Nanobody substitutions at a strand and helix of PurS

An exposed β-strand beside an acidic helix poses a mixed chemical problem: a binder must satisfy backbone hydrogen-bonding groups, cover nonpolar side chains and accommodate negative charge. Here the site belonged to PurS, a phosphoribosylformylglycinamidine synthase subunit from Alicyclobacillus, and the binder was a nanobody. All structures and binding outcomes below were computed, not measured.

Target sequence: MKTYEVEVRIWLKPSVFDPQGHAVEQALHTLGYAEASDLRIGKYMHLTVQSTSLSEAQMRVEEMCERVLSNPVMETYAYTLKEVALS

Starting nanobody: QVQLQESGGGLVQAGDSLRLSCAASGRTDNLHVVGWFRQAPGKEREFVAGINKLFDSTHYADFVKGRFTISRDNVKNTVYLQMNSLKPEDTAVYYCAASRLFPVQDDEEYYRYWGQGTQVTVSS

Folding the sequences together gives this model.
């Protein structure tokens, strides 16, 4: 068994309007940050998983993302996966 | 289910250019990373180039030395490898591979989906 550190980032698909992202972007423009665009707000998750291999860990984390952590109709996810050296 | 199809291989002379294509179909949602690998006869498969489609960030193996460029077409769901100044040493089967991981990886173990490969042969 190996231990993996997982970071998951989840946000609305480009075709889905992001009201919070829009509001923050307008606030930035009002404060003089006109160079900011395409602001999207999402969720960050950090977790550990145990798995027998890198391939198995990828499969299980993708299943978690698609079944539980994100709404596959409305959201995009991206994740990182790093084996943790125990000390 | 994800399917990757390479195309654009062939026989060319040293100094010529080729453009390889990798078309993805099936469950391509969240398939953020596409990489190109190559395998010459009797050698291990090695990383050539990769792209993270979220930010259009690209990564190249040292032997590329600016000769190859990876790019994508969002509408066609296709990734390209433009290979310029080809050398006989570039002769190999070229594979596209894809991952739902965020960062581009140069280790083939990080890629769950693979094409069947396309032959590139560079004669002197």
């Amino acid at each position: 068994m190996k231990t993996y550190e997982v970071e998951v980032r989840i946000w609305l698909k480009p075709s889905v309007f992001d009201p919070q992202g829009h509001a923050v972007e307008q606030a930035l423009h009002t404060l003089g940050y006109a160079e900011a665009s395409d602001l999207r707000i999402g969720k960050y998750m950090h977790l550990t998983v145990q798995s027998t291999s890198l391939s198995e860990a990828q499969m299980r984390v993708e299943e978690m993302c698609e079944r539980v952590l994100s709404n596959p109709v409305m959201e995009t996810y991206a994740y990182t996966l790093k084996e943790v050296a125990l000390s | 289910q994800v399917q990757l199809q390479e195309s654009g291989g062939g026989l060319v002379q040293a100094g010529d250019s080729l453009r390889l294509s990798c078309a993805a179909s099936g469950r391509t949602d969240n398939l953020h990373v596409v990489g190109w690998f190559r395998q010459a006869p009797g050698k291990e498969r090695e990383f050539v180039a990769g792209i993270n489609k979220l930010f259009d960030s690209t990564h190249y193996a040292d032997f590329v030395k600016g000769r190859f460029t990876i790019s994508r077409d969002n509408v066609k769901n296709t990734v390209y490898l433009q290979m310029n100044s080809l050398k006989p040493e570039d002769t190999a089967v070229y594979y596209c591979a894809a991952s739902r991981l965020f960062p581009v990886q140069d280790d083939e173990e990080y890629y769950r989906y693979w094409g069947q490969g396309t032959q590139v042969t560079v004669s002197s």

Numbering runs sequentially along each chain, without an antibody scheme. Every substitution was made in the nanobody, on the running best, and judged against that design.

1. The first mutant had tryptophan in place of Phe102, leucine in place of Val104 and tryptophan in place of Tyr110, all in CDR3. Phe102 had rested on target Ala78 and Thr80 and paired its backbone with Tyr79; Tyr110 had touched target Leu54, and Val104 had no stable partner. The combination was predicted to impair binding. No reliable complex emerged to show why.

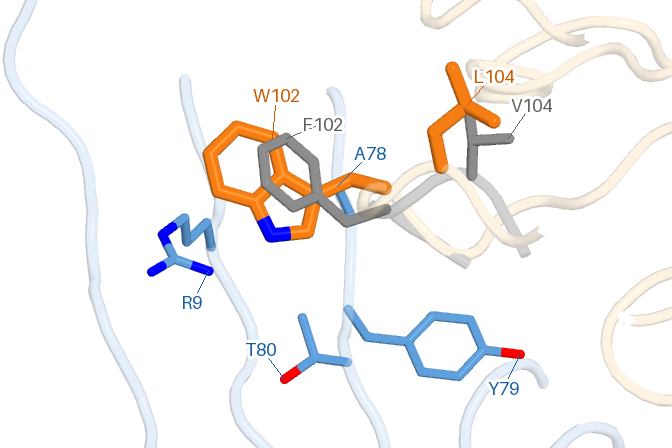
Trp102 and Leu104 with target Arg9, Ala78, Tyr79 and Thr80; old side chains are gray, new ones orange and target residues blue. Each close-up shows one of several predicted models, with close polar atoms joined by dashes; the text counts only contacts that most of the models share.

2. Lysine was put in place of Arg27 and leucine in place of Asp29 in CDR1, with phenylalanine in place of Tyr113 in CDR3. Arg27 had formed a salt bridge with target Glu66, while Asp29 and Tyr113 had only grazed target Lys13 and Glu62, respectively. The mutant came out behind in the prediction. Its placement was uncertain, but it may have matched the target's charges less well.

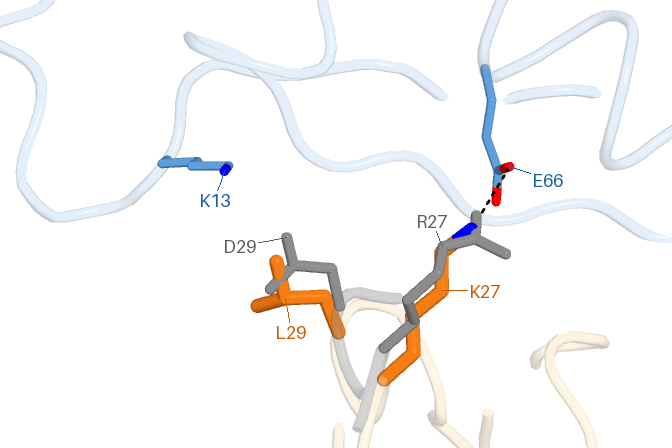
Leu29 and Lys27 with target Lys13 and Glu66.

3. This mutant carried glutamate in place of Arg100 and tyrosine in place of Leu101. The arginine had bridged to target Glu62, and the leucine had covered target Tyr79, Thr80 and Leu81. The predicted effect was strongly negative. No convincing binding mode was found; repulsion between the new carboxylate and the acidic helix was a plausible contributor.

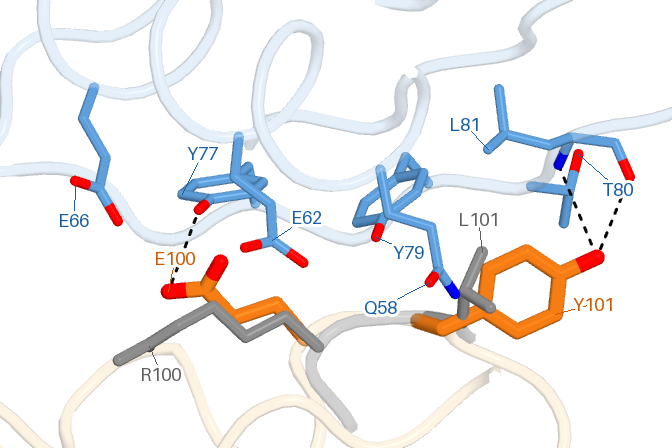
Glu100 and Tyr101 with target Glu62, Glu66 and Tyr79.

4. Tryptophan was introduced in place of both Phe102, on the target strand, and Tyr110, against target Leu54, with Val104 retained. This pair was computed to be unfavorable, and the complex was again poorly defined. Leu104 was therefore not needed to explain the first mutant's result.

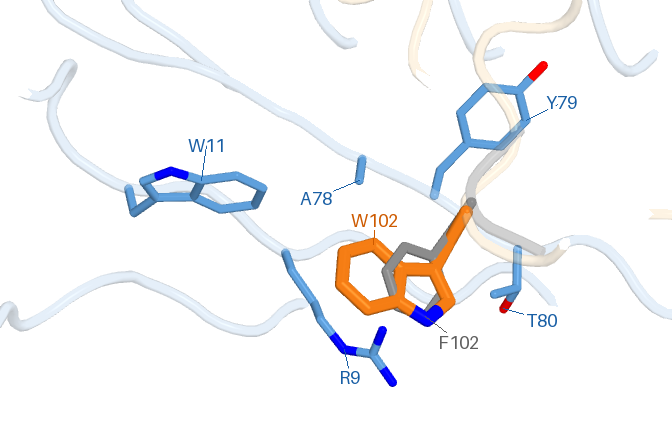
Trp102 with target Arg9, Trp11, Ala78, Tyr79 and Thr80.

5. Serine went in place of the nanobody's Leu54, a CDR2 residue lying against target Trp11, and isoleucine in place of Leu101, which lay along the target strand. The mutant was predicted to bind more weakly and could not be positioned reliably. Lost nonpolar cover or altered side-chain branching could have been responsible.

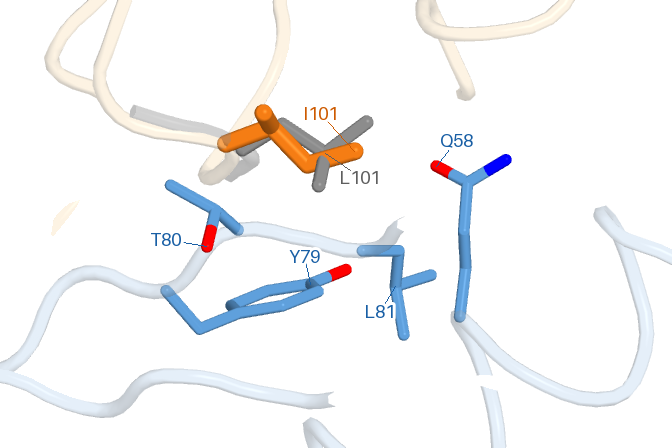
Ile101 with target Gln58, Tyr79, Thr80 and Leu81.

6. Tryptophan in place of Phe102 and of Tyr110 was combined with aspartate in place of Pro103. The aromatic residues had met the target's strand and Leu54, respectively, while the proline had only brushed target Tyr79 and Thr80. The mutant was predicted to improve binding greatly and became the running best. Trp102 kept the contacts of phenylalanine and reached target Arg9 and Trp11. Trp110 added contact with target Leu81 and a backbone hydrogen bond to Gln58. Arg100 gained a salt bridge to target Glu66 and contact with Tyr77 and Tyr79, although Leu101 left target Thr80. Asp103 had no lasting partner, yet it alone distinguished this mutant from the fourth. Removing the rigid proline may have let the loop seat its larger rings.

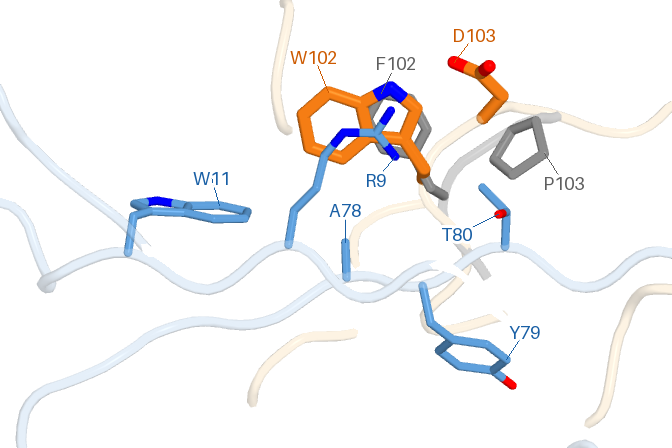
Trp102 and Asp103 with target Arg9, Trp11, Ala78, Tyr79 and Thr80.

7. Serine was tested in place of Asn30, with leucine in place of Val104. Asn30 had touched target Tyr77 and hydrogen-bonded to its backbone; Val104 had made no persistent contact. The pair came out ahead in the prediction and was carried forward. Ser30 preserved both interactions, Leu104 remained unengaged, and Asp29 gained a salt bridge to target Lys13. The smaller serine may have helped CDR1 settle, but the two substitutions were not separated.

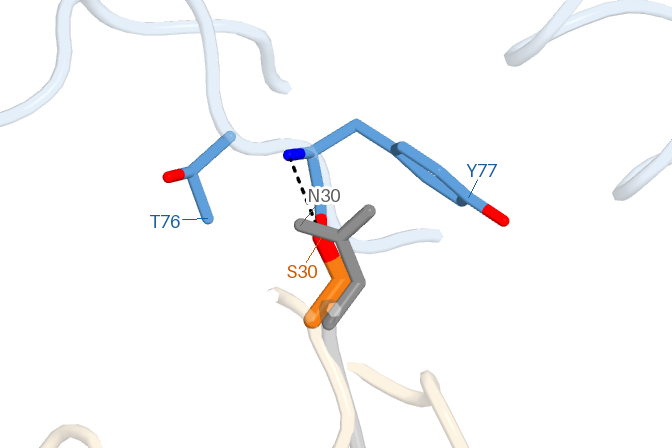
Ser30 with target Thr76 and Tyr77.

8. This mutant placed serine in place of Trp102 and tryptophan in place of Arg112. Trp102 had spanned the target's sheet, and Arg112 had lain along target Gln58, Met59 and Glu62, forming a salt bridge with the last. Binding was predicted to be much weaker, with no dependable arrangement of the chains. Removing both a broad ring and a complementary charge probably accounted for this.

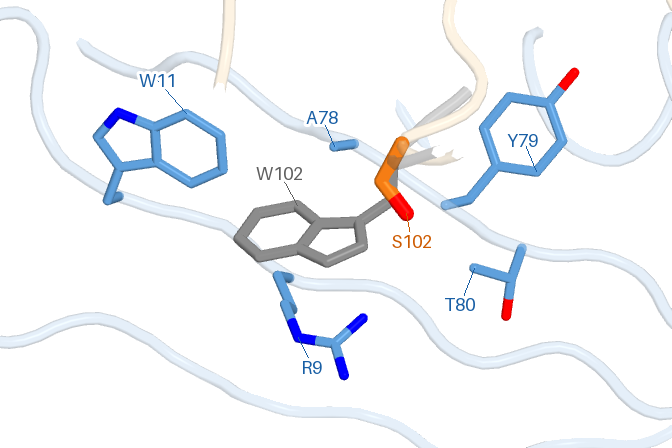
Ser102 with target Arg9, Trp11, Ala78, Tyr79 and Thr80.

9. Glutamine in place of Ser30, phenylalanine in place of the nanobody's Leu54 and asparagine in place of Arg112 altered all three CDRs. The old residues had engaged target Tyr77, Trp11 and the helix around Glu62, respectively. The set was computed to be highly unfavorable. The complex was unresolved, leaving the missing positive charge as one possible cause among several.

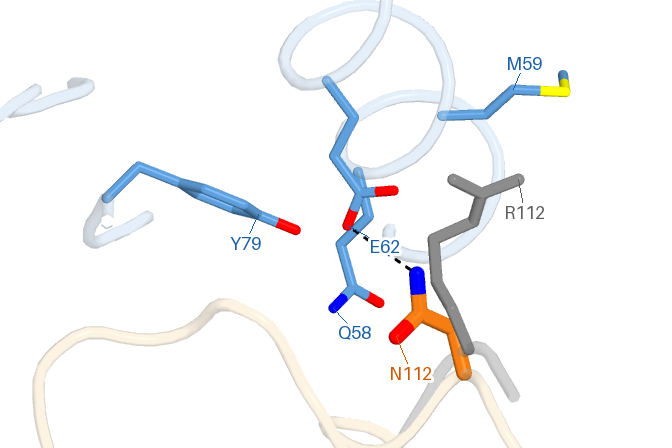
Asn112 with target Gln58, Met59, Glu62 and Tyr79.

10. Asparagine returned in place of Ser30, beside target Tyr77, and leucine stood in place of Arg100, which had bridged to target Glu62 and Glu66. The predicted effect was negative. Asn30 kept the hydrogen bond to Tyr77 and added one to Glu66. Leu100 retained the arginine's packing and its backbone pairing with target Tyr79, but not its salt bridges, suggesting that charge mattered here beyond shape.

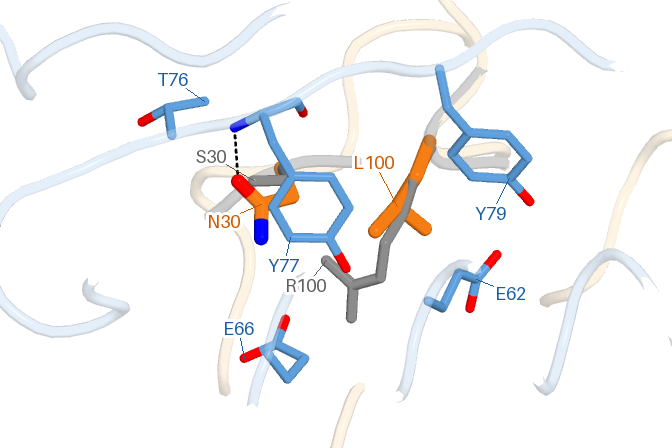
Leu100 and Asn30 with target Glu62, Glu66, Tyr77 and Tyr79.

11. The substitutions were glycine in place of Arg27, isoleucine in place of the nanobody's Leu54 and tyrosine in place of Arg100. Both arginines had paired with the target's helix glutamates, and the leucine had touched target Trp11. The mutant came out behind in the prediction. Ile54 and Tyr100 maintained the packing, but both arginines' salt bridges were gone, a likely cost. CDR1 also shifted: Asp29 and Ser30 bonded to target Thr76, Ser30 lost its bond to Tyr77, and His32 left target Ala78.

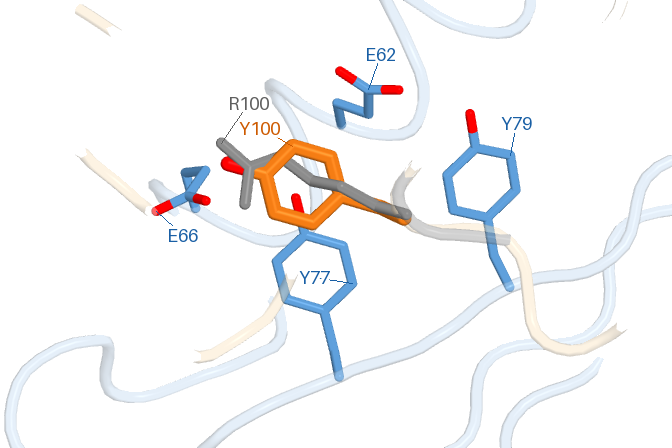
Tyr100 with target Glu62, Glu66, Tyr77 and Tyr79.

12. Phenylalanine was put in place of Lys53 in CDR2 and leucine in place of Asp106 in CDR3, neither of which had consistently touched the target. Predicted binding was essentially unchanged, and the running best was retained. The new side chains found no partners either, so their nonpolar surface apparently went unused. Trp110 lost its backbone hydrogen bond to target Gln58 without evident cost.

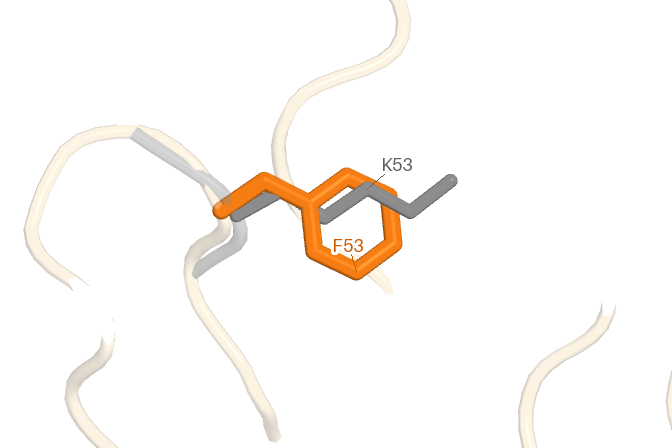
Phe53, with no target residue near enough to be drawn.

13. This mutant had aspartate in place of Ser30, which bonded to target Tyr77, and serine in place of Leu101, which leaned on target Tyr79. It was predicted to impair binding. Asp30 kept the hydrogen bond and also touched target Thr76, while Ser101 exchanged nonpolar contact for a hydrogen bond to the Tyr79 backbone. That exchange, or the added negative charge, may have been costly.

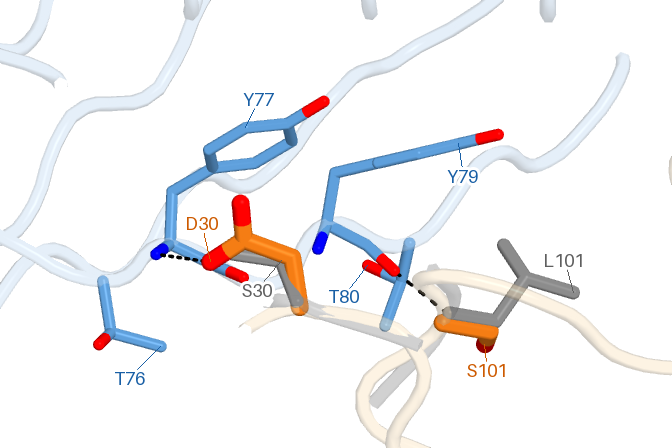
Asp30 and Ser101 with target Thr76, Tyr77, Tyr79 and Thr80.

14. Alanine in place of Ser30 was paired with lysine in place of Arg112. The serine had bonded to the target's Tyr77 backbone, and the arginine had stretched along the helix to Glu62. The mutant came out far behind in the prediction. Ala30 still touched Tyr77 but lacked the hydrogen bond. Lys112 kept the salt bridge but lay only against target Met59, and Trp110 lost target Leu81. The serine hydroxyl, the broad guanidinium group or both seemed important.

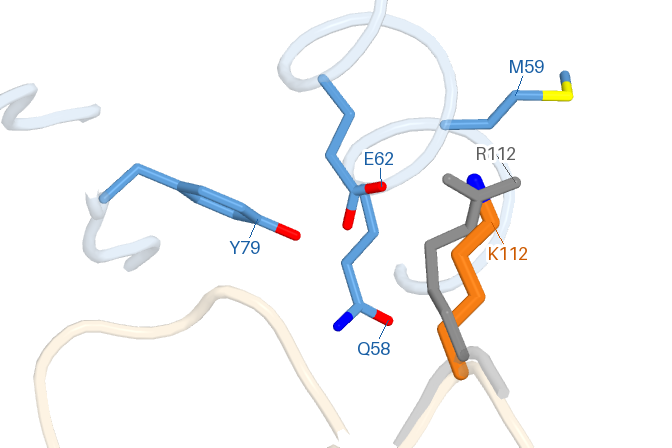
Lys112 with target Gln58, Met59, Glu62 and Tyr79.

15. Tyrosine went in place of Arg27, glutamate in place of Ser30 and alanine in place of the nanobody's Leu54, whose respective target partners had been Glu66, Tyr77 and Trp11. The mutant was predicted to bind far more weakly. Tyr27 merely skimmed target Pro72, Glu30 turned to target Lys13, and Ala54 made no stable contact. Asp29 lost its salt bridge and His32 released target Tyr77 and Ala78. A new hydrogen bond from Arg100 to Tyr77 apparently could not offset the displaced CDR1.

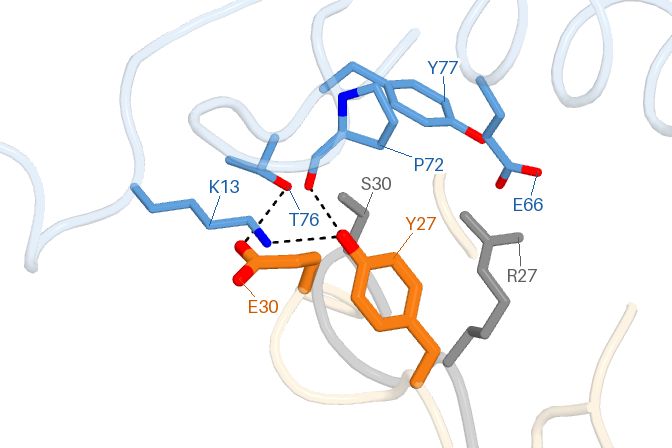
Glu30 and Tyr27 with target Lys13, Glu66, Pro72 and Tyr77.

16. Asparagine was used in place of Ser30, glycine in place of Arg100 and tyrosine in place of Trp110. The old residues had engaged the target at Tyr77, at the glutamates and strand, and at Leu54 and Leu81, respectively. The combination was computed to be unfavorable. Asn30 matched serine's contacts, but Gly100 kept only the backbone pairing, Tyr110 missed target Leu81, and Glu109 left target Leu54. Lost salt bridges and packing probably both contributed.

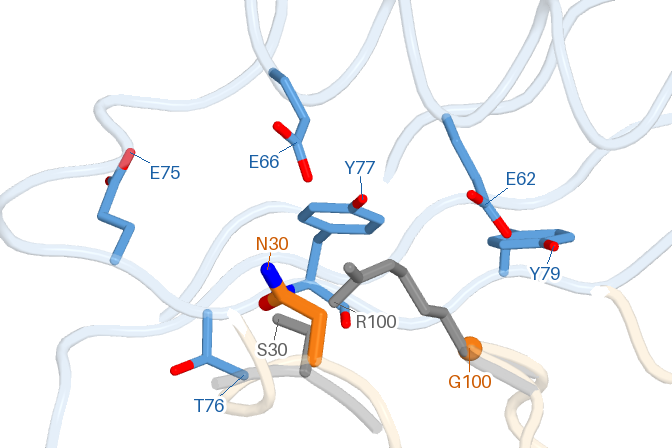
Gly100 and Asn30 with target Glu62, Glu66, Tyr77 and Tyr79.

The best design overall was the seventh mutant, which carried Ser30, Trp102, Asp103, Leu104 and Trp110. It had a confidently modelled interface and was predicted to bind far more tightly than the starting nanobody.

Final nanobody: QVQLQESGGGLVQAGDSLRLSCAASGRTDSLHVVGWFRQAPGKEREFVAGINKLFDSTHYADFVKGRFTISRDNVKNTVYLQMNSLKPEDTAVYYCAASRLWDLQDDEEWYRYWGQGTQVTVSS

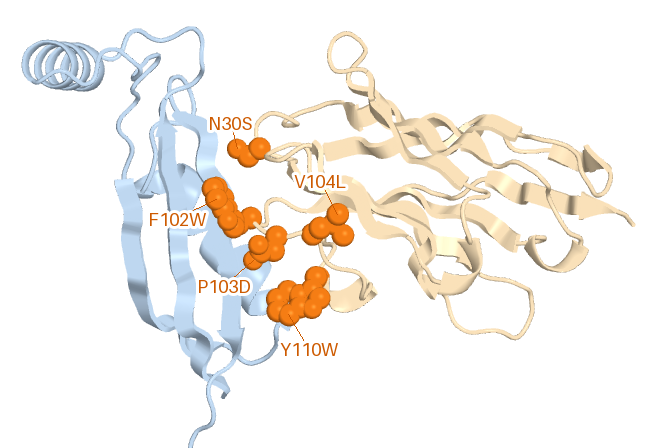
The final complex, with the target pale blue, the nanobody pale orange and side chains differing from the start as orange spheres.

For this target, the predictions favored arginines at nanobody positions 27, 100 and 112, facing target Glu62 and Glu66, with Asp29 opposite target Lys13. Along the target strand they favored CDR3 backbone pairing with Tyr79, leucine at 101, and a small hydrogen-bonding residue at 30 joining His32 at Tyr77. Nanobody Leu54 covered target Trp11, while tryptophans at 102 and 110 spread across the sheet and target Leu54 and Leu81, paying off only with aspartate in place of Pro103. Most substitutions were tested in groups, so these preferences remain inferences. The predictions argued against replacing the arginines, even with lysine, against shrinking the nonpolar contacts, and against long side chains at 30; hydrophobic residues at 53 and 106 offered no computed gain.